Scientist: The target is the Fe/B12 periplasmic-binding domain-containing protein from Paenibacillus, possibly just one domain of it.

Target sequence: MALIRPLDSLVRVHSASHRTGAVLYHDLGLPVPLFVADTSDTAYHISVDRLPAVHASHYFLLSHELMQEGISATEQRVWGMLDTVERQHIHSVDAATWIGCYGPTGINGIVDQIAQALLA

Starting minibinder: SLRMFLRPVKRILNYAARKKGRKLSEKEKRKVLRNMIDINAAGLGGKGKKAFLKKVSKYTDKELIKMVRELN

Computed backbone of the complex, before any changes:
């Protein structure tokens, strides 16, 4: 399972060392993508074209849609790139709440959203 | 091992039931199980993926859910 964040022209692929990544990979015990399994850094930054190399079946996409009027050009390219890979599940989540609210209520909200996504 | 896969499944099912404030239906449990199989298979890749899918295929979804419920 991958946690990704579209930025200006690049995509962050978060590792288990990232605070929100740790919720997925340590607290819930979900498998970290091999692409970021061996780094002590919180993420790798890659071009959108490199996303297929992540080899995940499920993506949590940290969207900035609520902070912006609509989906950014980079976020649109991420959706387009991931749509070329068969049998993927893409879960769009609000970036501000997932990486800006680390209190107990914020972490519980992230866990609840992960569980709800896996029910859908 | 199959047990290492079943523990995260149990955690997710417990969190989902807590959030809904009720027991999950069998359909809901099967949905989580199938998503978790895909996630784990993709995380293993290659030969590990094939071995894991072969092991899982020996059980029905109902049997796997029972194994999750009975996990220590």
């Amino acid at each position: 399972m991958a946690l990704i964040r579209p930025l200006d022209s690049l995509v962050r692929v978060h590792s288990a060392s990232h605070r929100t990544g740790a919720v997925l990979y340590h607290d819930l015990g979900l498998p970290v993508p091999l692409f970021v399994a061996d780094t002590s850094d919180t993420a790798y930054h890659i071009s959108v074209d490199r996303l297929p190399a992540v080899h995940a079946s499920h993506y949590f996409l940290l969207s900035h849609e609520l902070m912006q009027e609509g989906i950014s050009a980079t976020e649109q390219r991420v959706w387009g790139m991931l749509d070329t890979v068969e049998r993927q599940h893409i879960h769009s989540v609000d970036a501000a709440t997932w990486i800006g609210c680390y209190g107990p209520t914020g972490i519980n909200g992230i866990v609840d959203q992960i569980a709800q996504a896996l029910l859908a | 091992s199959l047990r290492m896969f079943l523990r995260p499944v149990k955690r997710i099912l417990n969190y989902a039931a807590r959030k809904k404030g009720r027991k999950l239906s069998e359909k809901e449990k099967r949905k989580v199980l199938r998503n978790m199989i895909d996630i784990n298979a993709a995380g293993l890749g290659g030969k590990g993926k094939k071995a894991f899918l072969k092991k899982v295929s020996k059980y029905t979804d109902k049997e796997l859910i029972k194994m999750v419920r009975e996990l220590n």

Colleague: The structures and binding effects we discuss are all computed, not measured.

Scientist: What happens if the binder takes arginine 11 to glutamine and alanine 42 to serine?

Colleague: That mutant is computed to be unfavorable. Originally, Arg11 in the first helix rests against target Leu28, and Ala42 in the second grazes target His55 and Ser57. The mutant has no reliable placement, so contacts cannot explain the result.

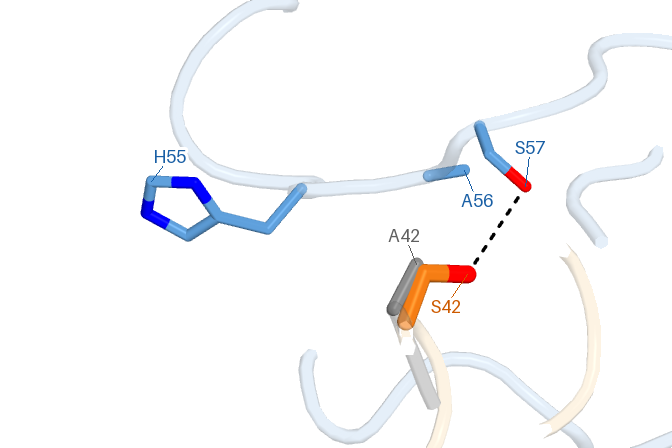
Alanine 42 to serine near target His55, Ala56 and Ser57, with the old side chain gray, the new one orange and target residues blue. Only one of the repeated predictions is pictured each time, with dashes for its possible hydrogen bonds; only those that persist from model to model count as bonds in the text.

Scientist: How about alanine 16 to phenylalanine with glutamate 28 to isoleucine?

Colleague: The pair is computed to be strongly unfavorable. Both original residues meet target Leu119, one from each helix. A phenyl ring may not fit where a methyl sat, but the mutant's binding geometry is too uncertain to say.

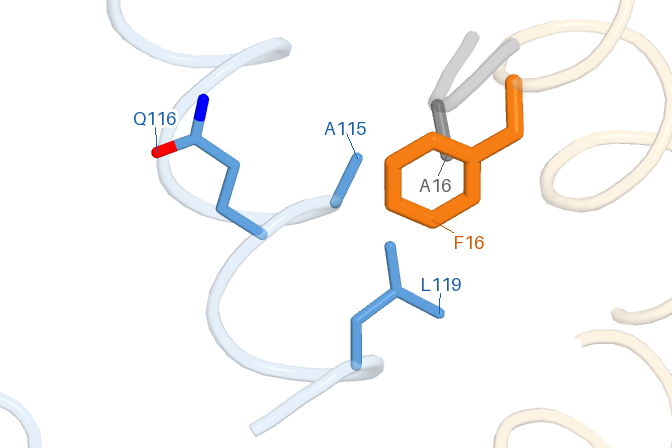
Alanine 16 to phenylalanine beside target Ala115, Gln116 and Leu119.

Scientist: And asparagine 40 to phenylalanine?

Colleague: This is computed to be favorable, and becomes the parent sequence. Asn40, in the second helix, only brushes target Pro31, whereas Phe40 settles against it. Aromatic rings pair well with proline, which probably helps. Binder Arg11 also gains a hydrogen bond to the backbone of target Asp27.

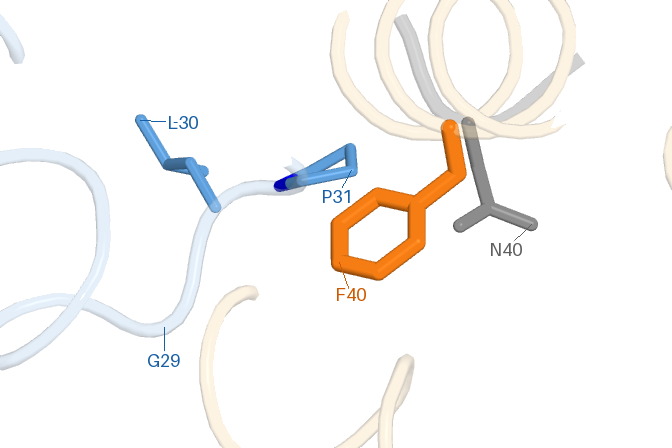
Asparagine 40 to phenylalanine beside target Gly29, Leu30 and Pro31.

Scientist: What about aspartate 38 to isoleucine plus leucine 44 to glutamate?

Colleague: Together they are computed to be unfavorable. Asp38's backbone hydrogen bond to target Ser57 gives way to Ile38 touching target His58, while binder Asn35 loses His58 and Ala42 loses target Ala56. Loop position 44 skims target Leu34 either way. Disruption along the second helix may be the cost.

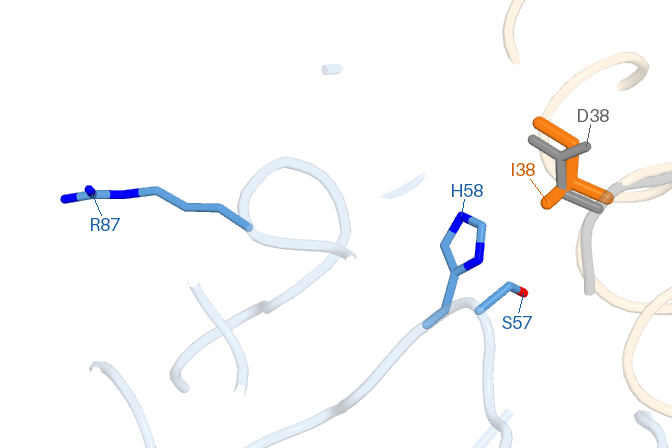
Aspartate 38 to isoleucine near target Ser57, His58 and Arg87.

Scientist: Suppose we combine proline 8 to asparagine with leucine 44 to arginine?

Colleague: The combination is computed to be unfavorable. Asn8, in the first helix, keeps proline's contact with target Gly29, but Arg44 has no lasting partner. Binder Arg11 gains a hydrogen bond to target Leu28's backbone, while Ile12 loses target Ala115. Either change could be responsible.

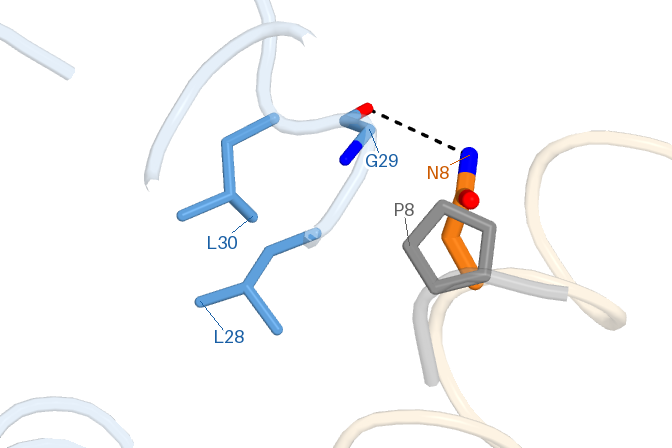
Proline 8 to asparagine beside target Leu28, Gly29 and Leu30.

Scientist: Lysine 20 to glutamine, with glycine 43 to serine?

Colleague: These are computed to be favorable, and both enter the parent sequence. Gln20 keeps lysine's contact with target Leu119 and adds a hydrogen bond to target Gln116. Where Gly43 hardly reached the target, Ser43 meets its Pro31 and hydrogen-bonds to its Met1 backbone. These gains may outweigh binder Arg11 losing its bond to Asp27, though the credit cannot be divided.

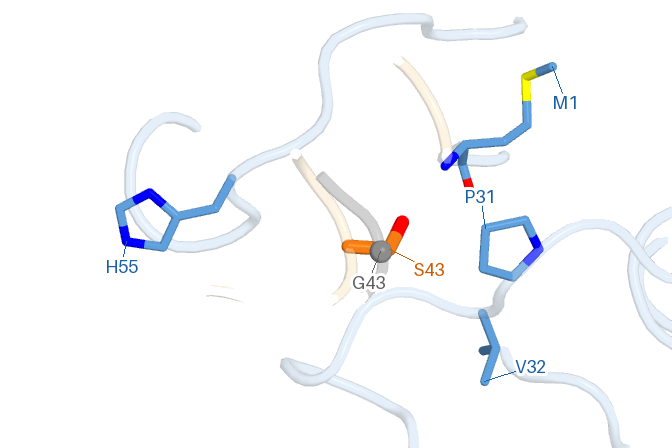
Glycine 43 to serine among target Met1, Pro31, Val32 and His55.

Scientist: What does valine 32 to lysine do?

Colleague: It is computed to be highly unfavorable. Val32, in the second helix, lies against target Leu119, and with lysine no dependable complex emerges. A long, charged side chain probably suits this hydrophobic spot poorly.

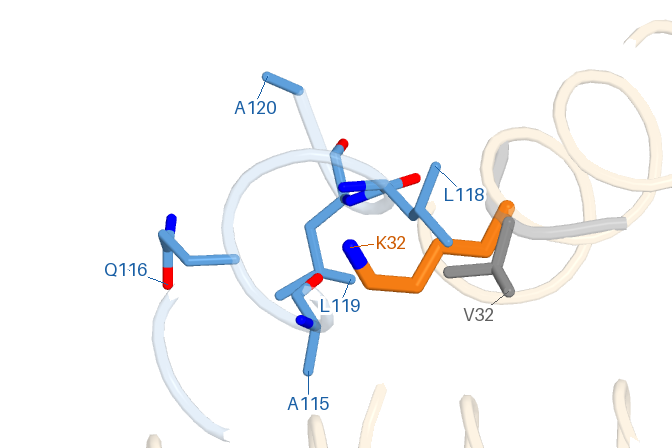
Valine 32 to lysine, overlaid on the parent's pose, near target Ala115, Leu118 and Leu119.

Scientist: And phenylalanine 40 to tyrosine?

Colleague: Tyrosine is computed to be unfavorable. It keeps target Pro31 and adds a hydrogen bond to target Gly29's backbone, while binder Asp38 gains a salt bridge with target Arg87. However, binder Ala42 loses target Ala56 and Ser57, so accommodating the hydroxyl may shift the helix.

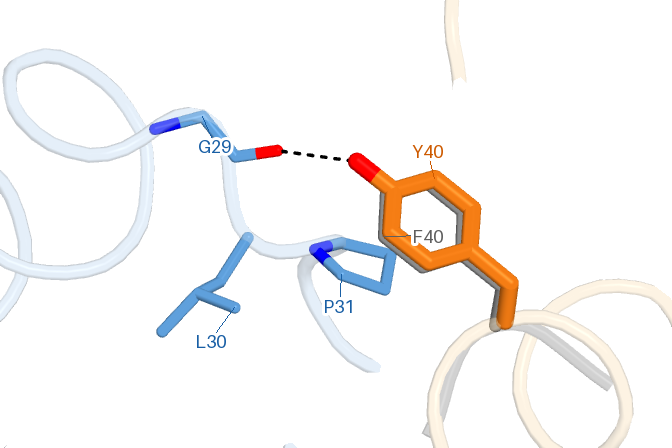
Phenylalanine 40 to tyrosine beside target Gly29, Leu30 and Pro31.

Scientist: How does proline 8 to arginine fare?

Colleague: It is computed to be markedly unfavorable. Arg8 still touches target Gly29, and binder Arg11 regains its bond to target Asp27. Farther away, binder Ile39 loses target Leu118 and Ala42 loses target Ser57. Proline's compact, rigid shape may help seat the binder.

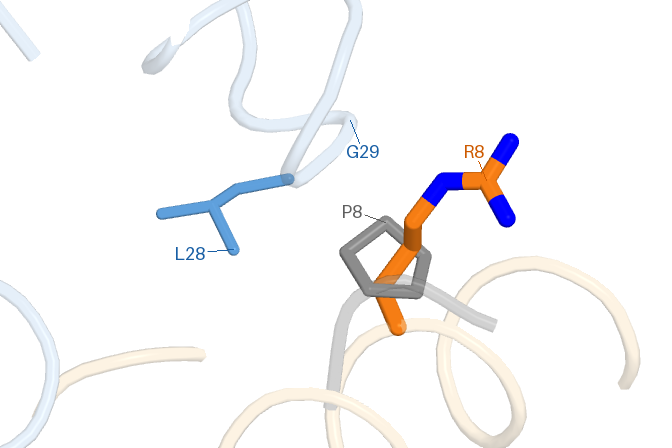
Proline 8 to arginine near target Leu28 and Gly29.

Scientist: Valine 32 to isoleucine?

Colleague: That is computed to be neutral, so valine stays. Ile32 retains target Leu119 and also reaches Leu118. Either branched hydrophobic residue seems adequate here.

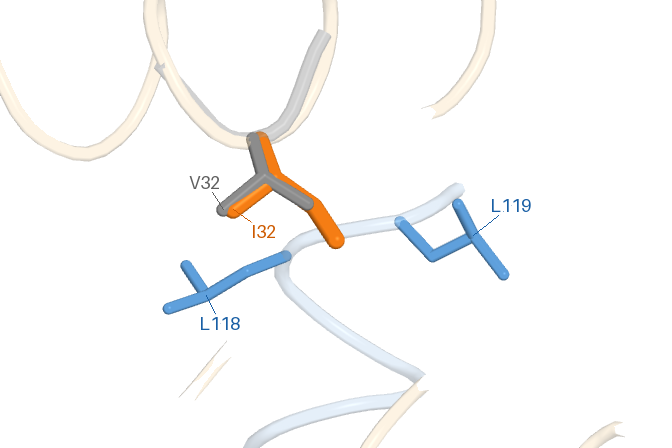
Valine 32 to isoleucine beside target Leu118 and Leu119.

Scientist: What of proline 8 to alanine with asparagine 35 to aspartate?

Colleague: This mutant is computed to be very unfavorable. Ala8 only grazes target Leu28 and Gly29. Asp35, in the second helix, touches target His58 and Leu118 but lacks asparagine's hydrogen bond to the Leu118 backbone. A carboxylate cannot donate that bond, which may matter, though the change is not isolated.

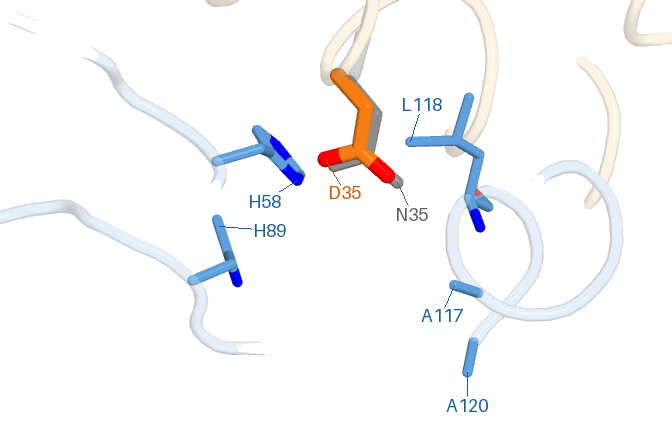
Asparagine 35 to aspartate near target His58, Leu118 and Ala120.

Scientist: And leucine 24 to proline alongside lysine 31 to glutamate?

Colleague: They are computed to make little difference, and neither is kept. Both positions lose target Leu119, and Glu31 still touches target Ala120 but without lysine's backbone hydrogen bond. Gains elsewhere may compensate, including binder Asn35 hydrogen-bonding to target His58 and Ile12 meeting target Ala115.

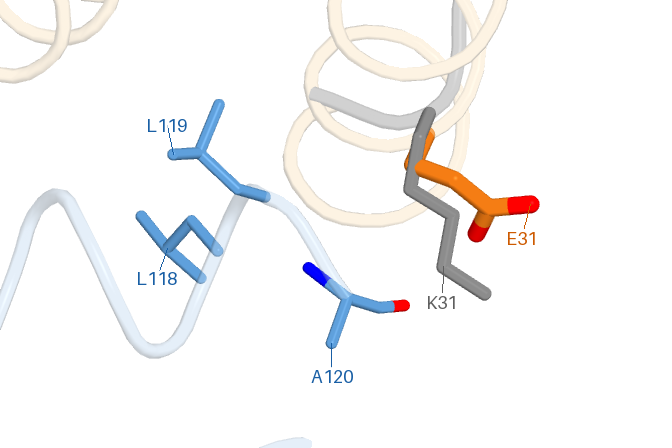
Lysine 31 to glutamate near target Leu118, Leu119 and Ala120.

Scientist: What if we pair arginine 11 to glutamate with lysine 19 to methionine?

Colleague: The result is computed to be unfavorable. Glu11 gives up arginine's contact with target Leu28, while Met19 keeps target Asp112 and adds Gln116. Both changes remove positive charge near target aspartates, a possible cost.

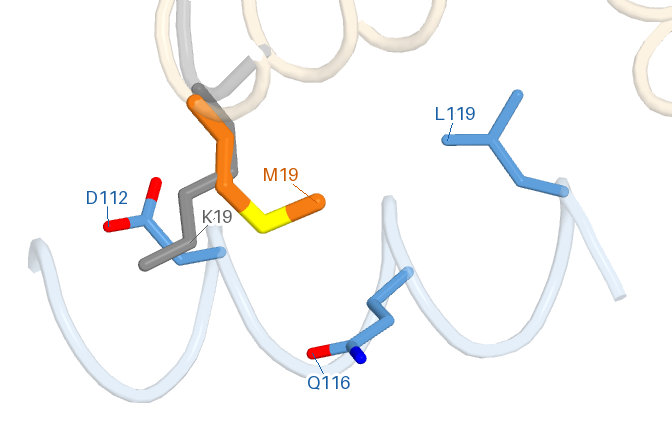
Lysine 19 to methionine near target Asp112, Gln116 and Leu119.

Scientist: Alanine 16 to aspartate, together with phenylalanine 40 to tyrosine?

Colleague: That pairing is computed to be strongly unfavorable. Asp16 keeps target Leu119, adds Ala115 and hydrogen-bonds to the Gln116 backbone, while Tyr40 again bonds to target Gly29. Tyrosine alone costs less, so aspartate probably adds a penalty, perhaps by burying charge against hydrophobic residues.

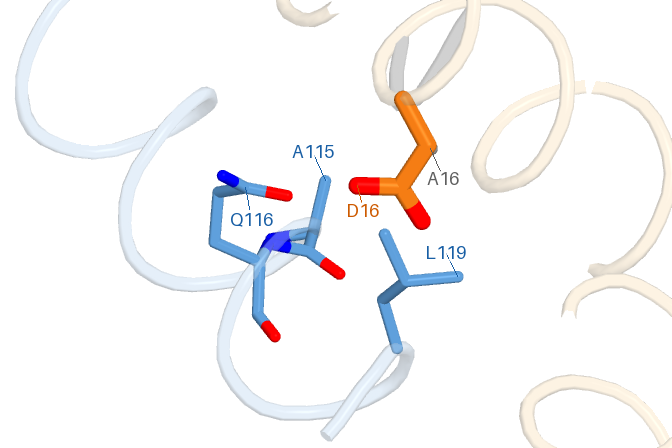
Alanine 16 to aspartate beside target Ala115, Gln116 and Leu119.

Scientist: How about serine 43 to aspartate and glycine 45 to methionine?

Colleague: These are computed to be sharply unfavorable. Asp43 preserves serine's contacts with target Met1 and Pro31, and Met45 leans on target Leu34, which glycine scarcely reached. The contacts leave this unexplained, though the added charge or lost loop flexibility might contribute.

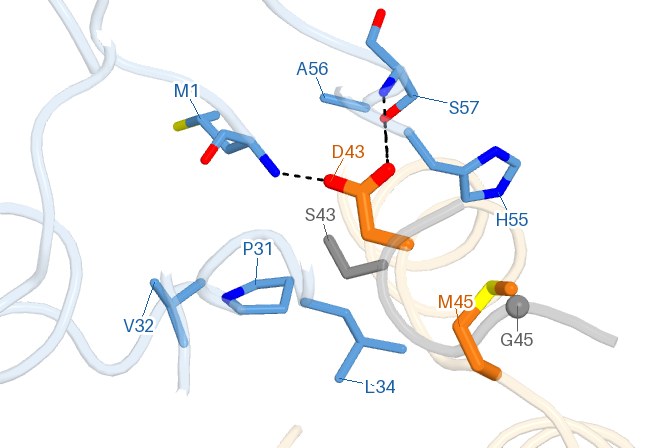
Serine 43 to aspartate and glycine 45 to methionine near target Met1, Pro31 and Leu34.

Scientist: And isoleucine 12 to tyrosine with leucine 24 to isoleucine?

Colleague: The mutant is computed to be heavily unfavorable. Ile12 touches target Leu28 and Leu118, whereas Tyr12 trades Leu28 for Leu30, Ile114 and Ala115. In the loop, Ile24 drops target Leu119. Binder Pro8, Tyr15 and Ile39 also lose contacts, suggesting that the ring may displace its neighbors.

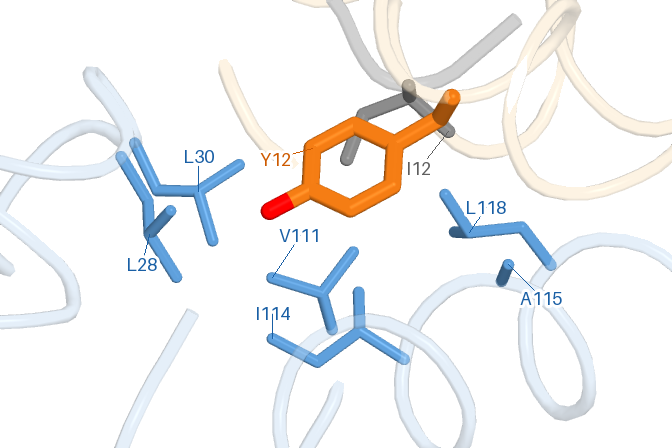
Isoleucine 12 to tyrosine among target Leu28, Leu30, Ile114, Ala115 and Leu118.

Scientist: What about tyrosine 15 to glutamine plus lysine 19 to arginine?

Colleague: This pair is computed to be favorable, and is carried forward. Gln15 keeps target Val111, gives up Leu28 and hydrogen-bonds to Asp112. Position 19 moves from target Asp112 to Gln116, and binder Ile12 shifts from target Leu28 toward Ile114 and Ala115. The first helix may fit the target's helix better, though neither change is tested alone.

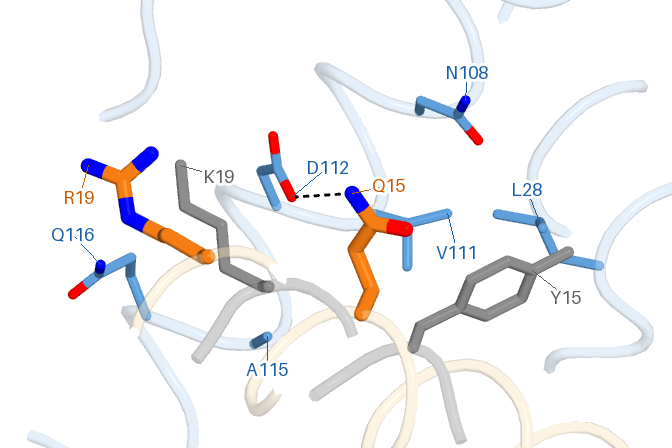
Tyrosine 15 to glutamine and lysine 19 to arginine near target Val111, Asp112 and Gln116.

Scientist: Which design comes out best overall?

Colleague: That one, which carries Gln15, Arg19, Gln20, Phe40 and Ser43. It is computed to be much more favorable than the start, with a confidently modelled interface.

Final sequence: SLRMFLRPVKRILNQAARRQGRKLSEKEKRKVLRNMIDIFAASLGGKGKKAFLKKVSKYTDKELIKMVRELN

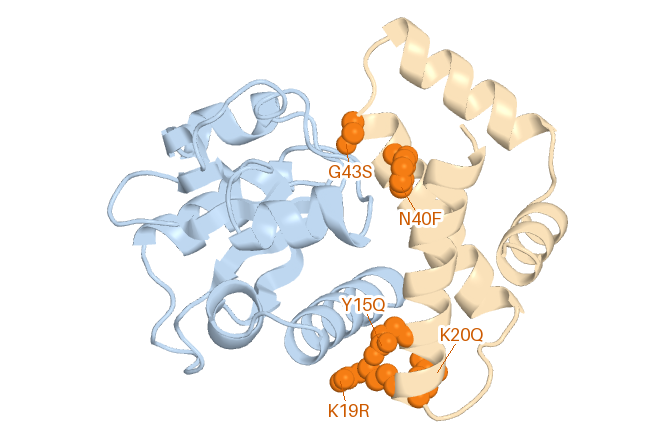
The final complex, with the target pale blue, the binder pale orange and side chains that differ from the start as orange spheres.

Scientist: So what does this target want from a binder?

Colleague: The predictions favor moderately sized hydrophobic residues against the target's Leu118 and Leu119 region: binder Ile12, valine or isoleucine at 32, Met36 and Ile39. Target Pro31 suits phenylalanine at 40, with a small serine nearby at 43.

Around that core, the favored design has Asn35 hydrogen-bonding to target Leu118's backbone, the backbones of Asp38 and Ile39 bonding to target Ser57, Gln15 pairing with target Asp112, and Arg11 and Arg19 resting on target Leu28 and Gln116. Gln20 is retained but has no clear contact in the final model.

The predictions argue against lysine at 32, arginine at 8 and tyrosine at 40, and probably aspartate at 16. With less certainty, since the changes come in pairs, they discourage large rings at 12 or 16 and acidic residues at 11, 35 or 43. Extra contacts seem worthwhile only when the rest of the interface stays well seated.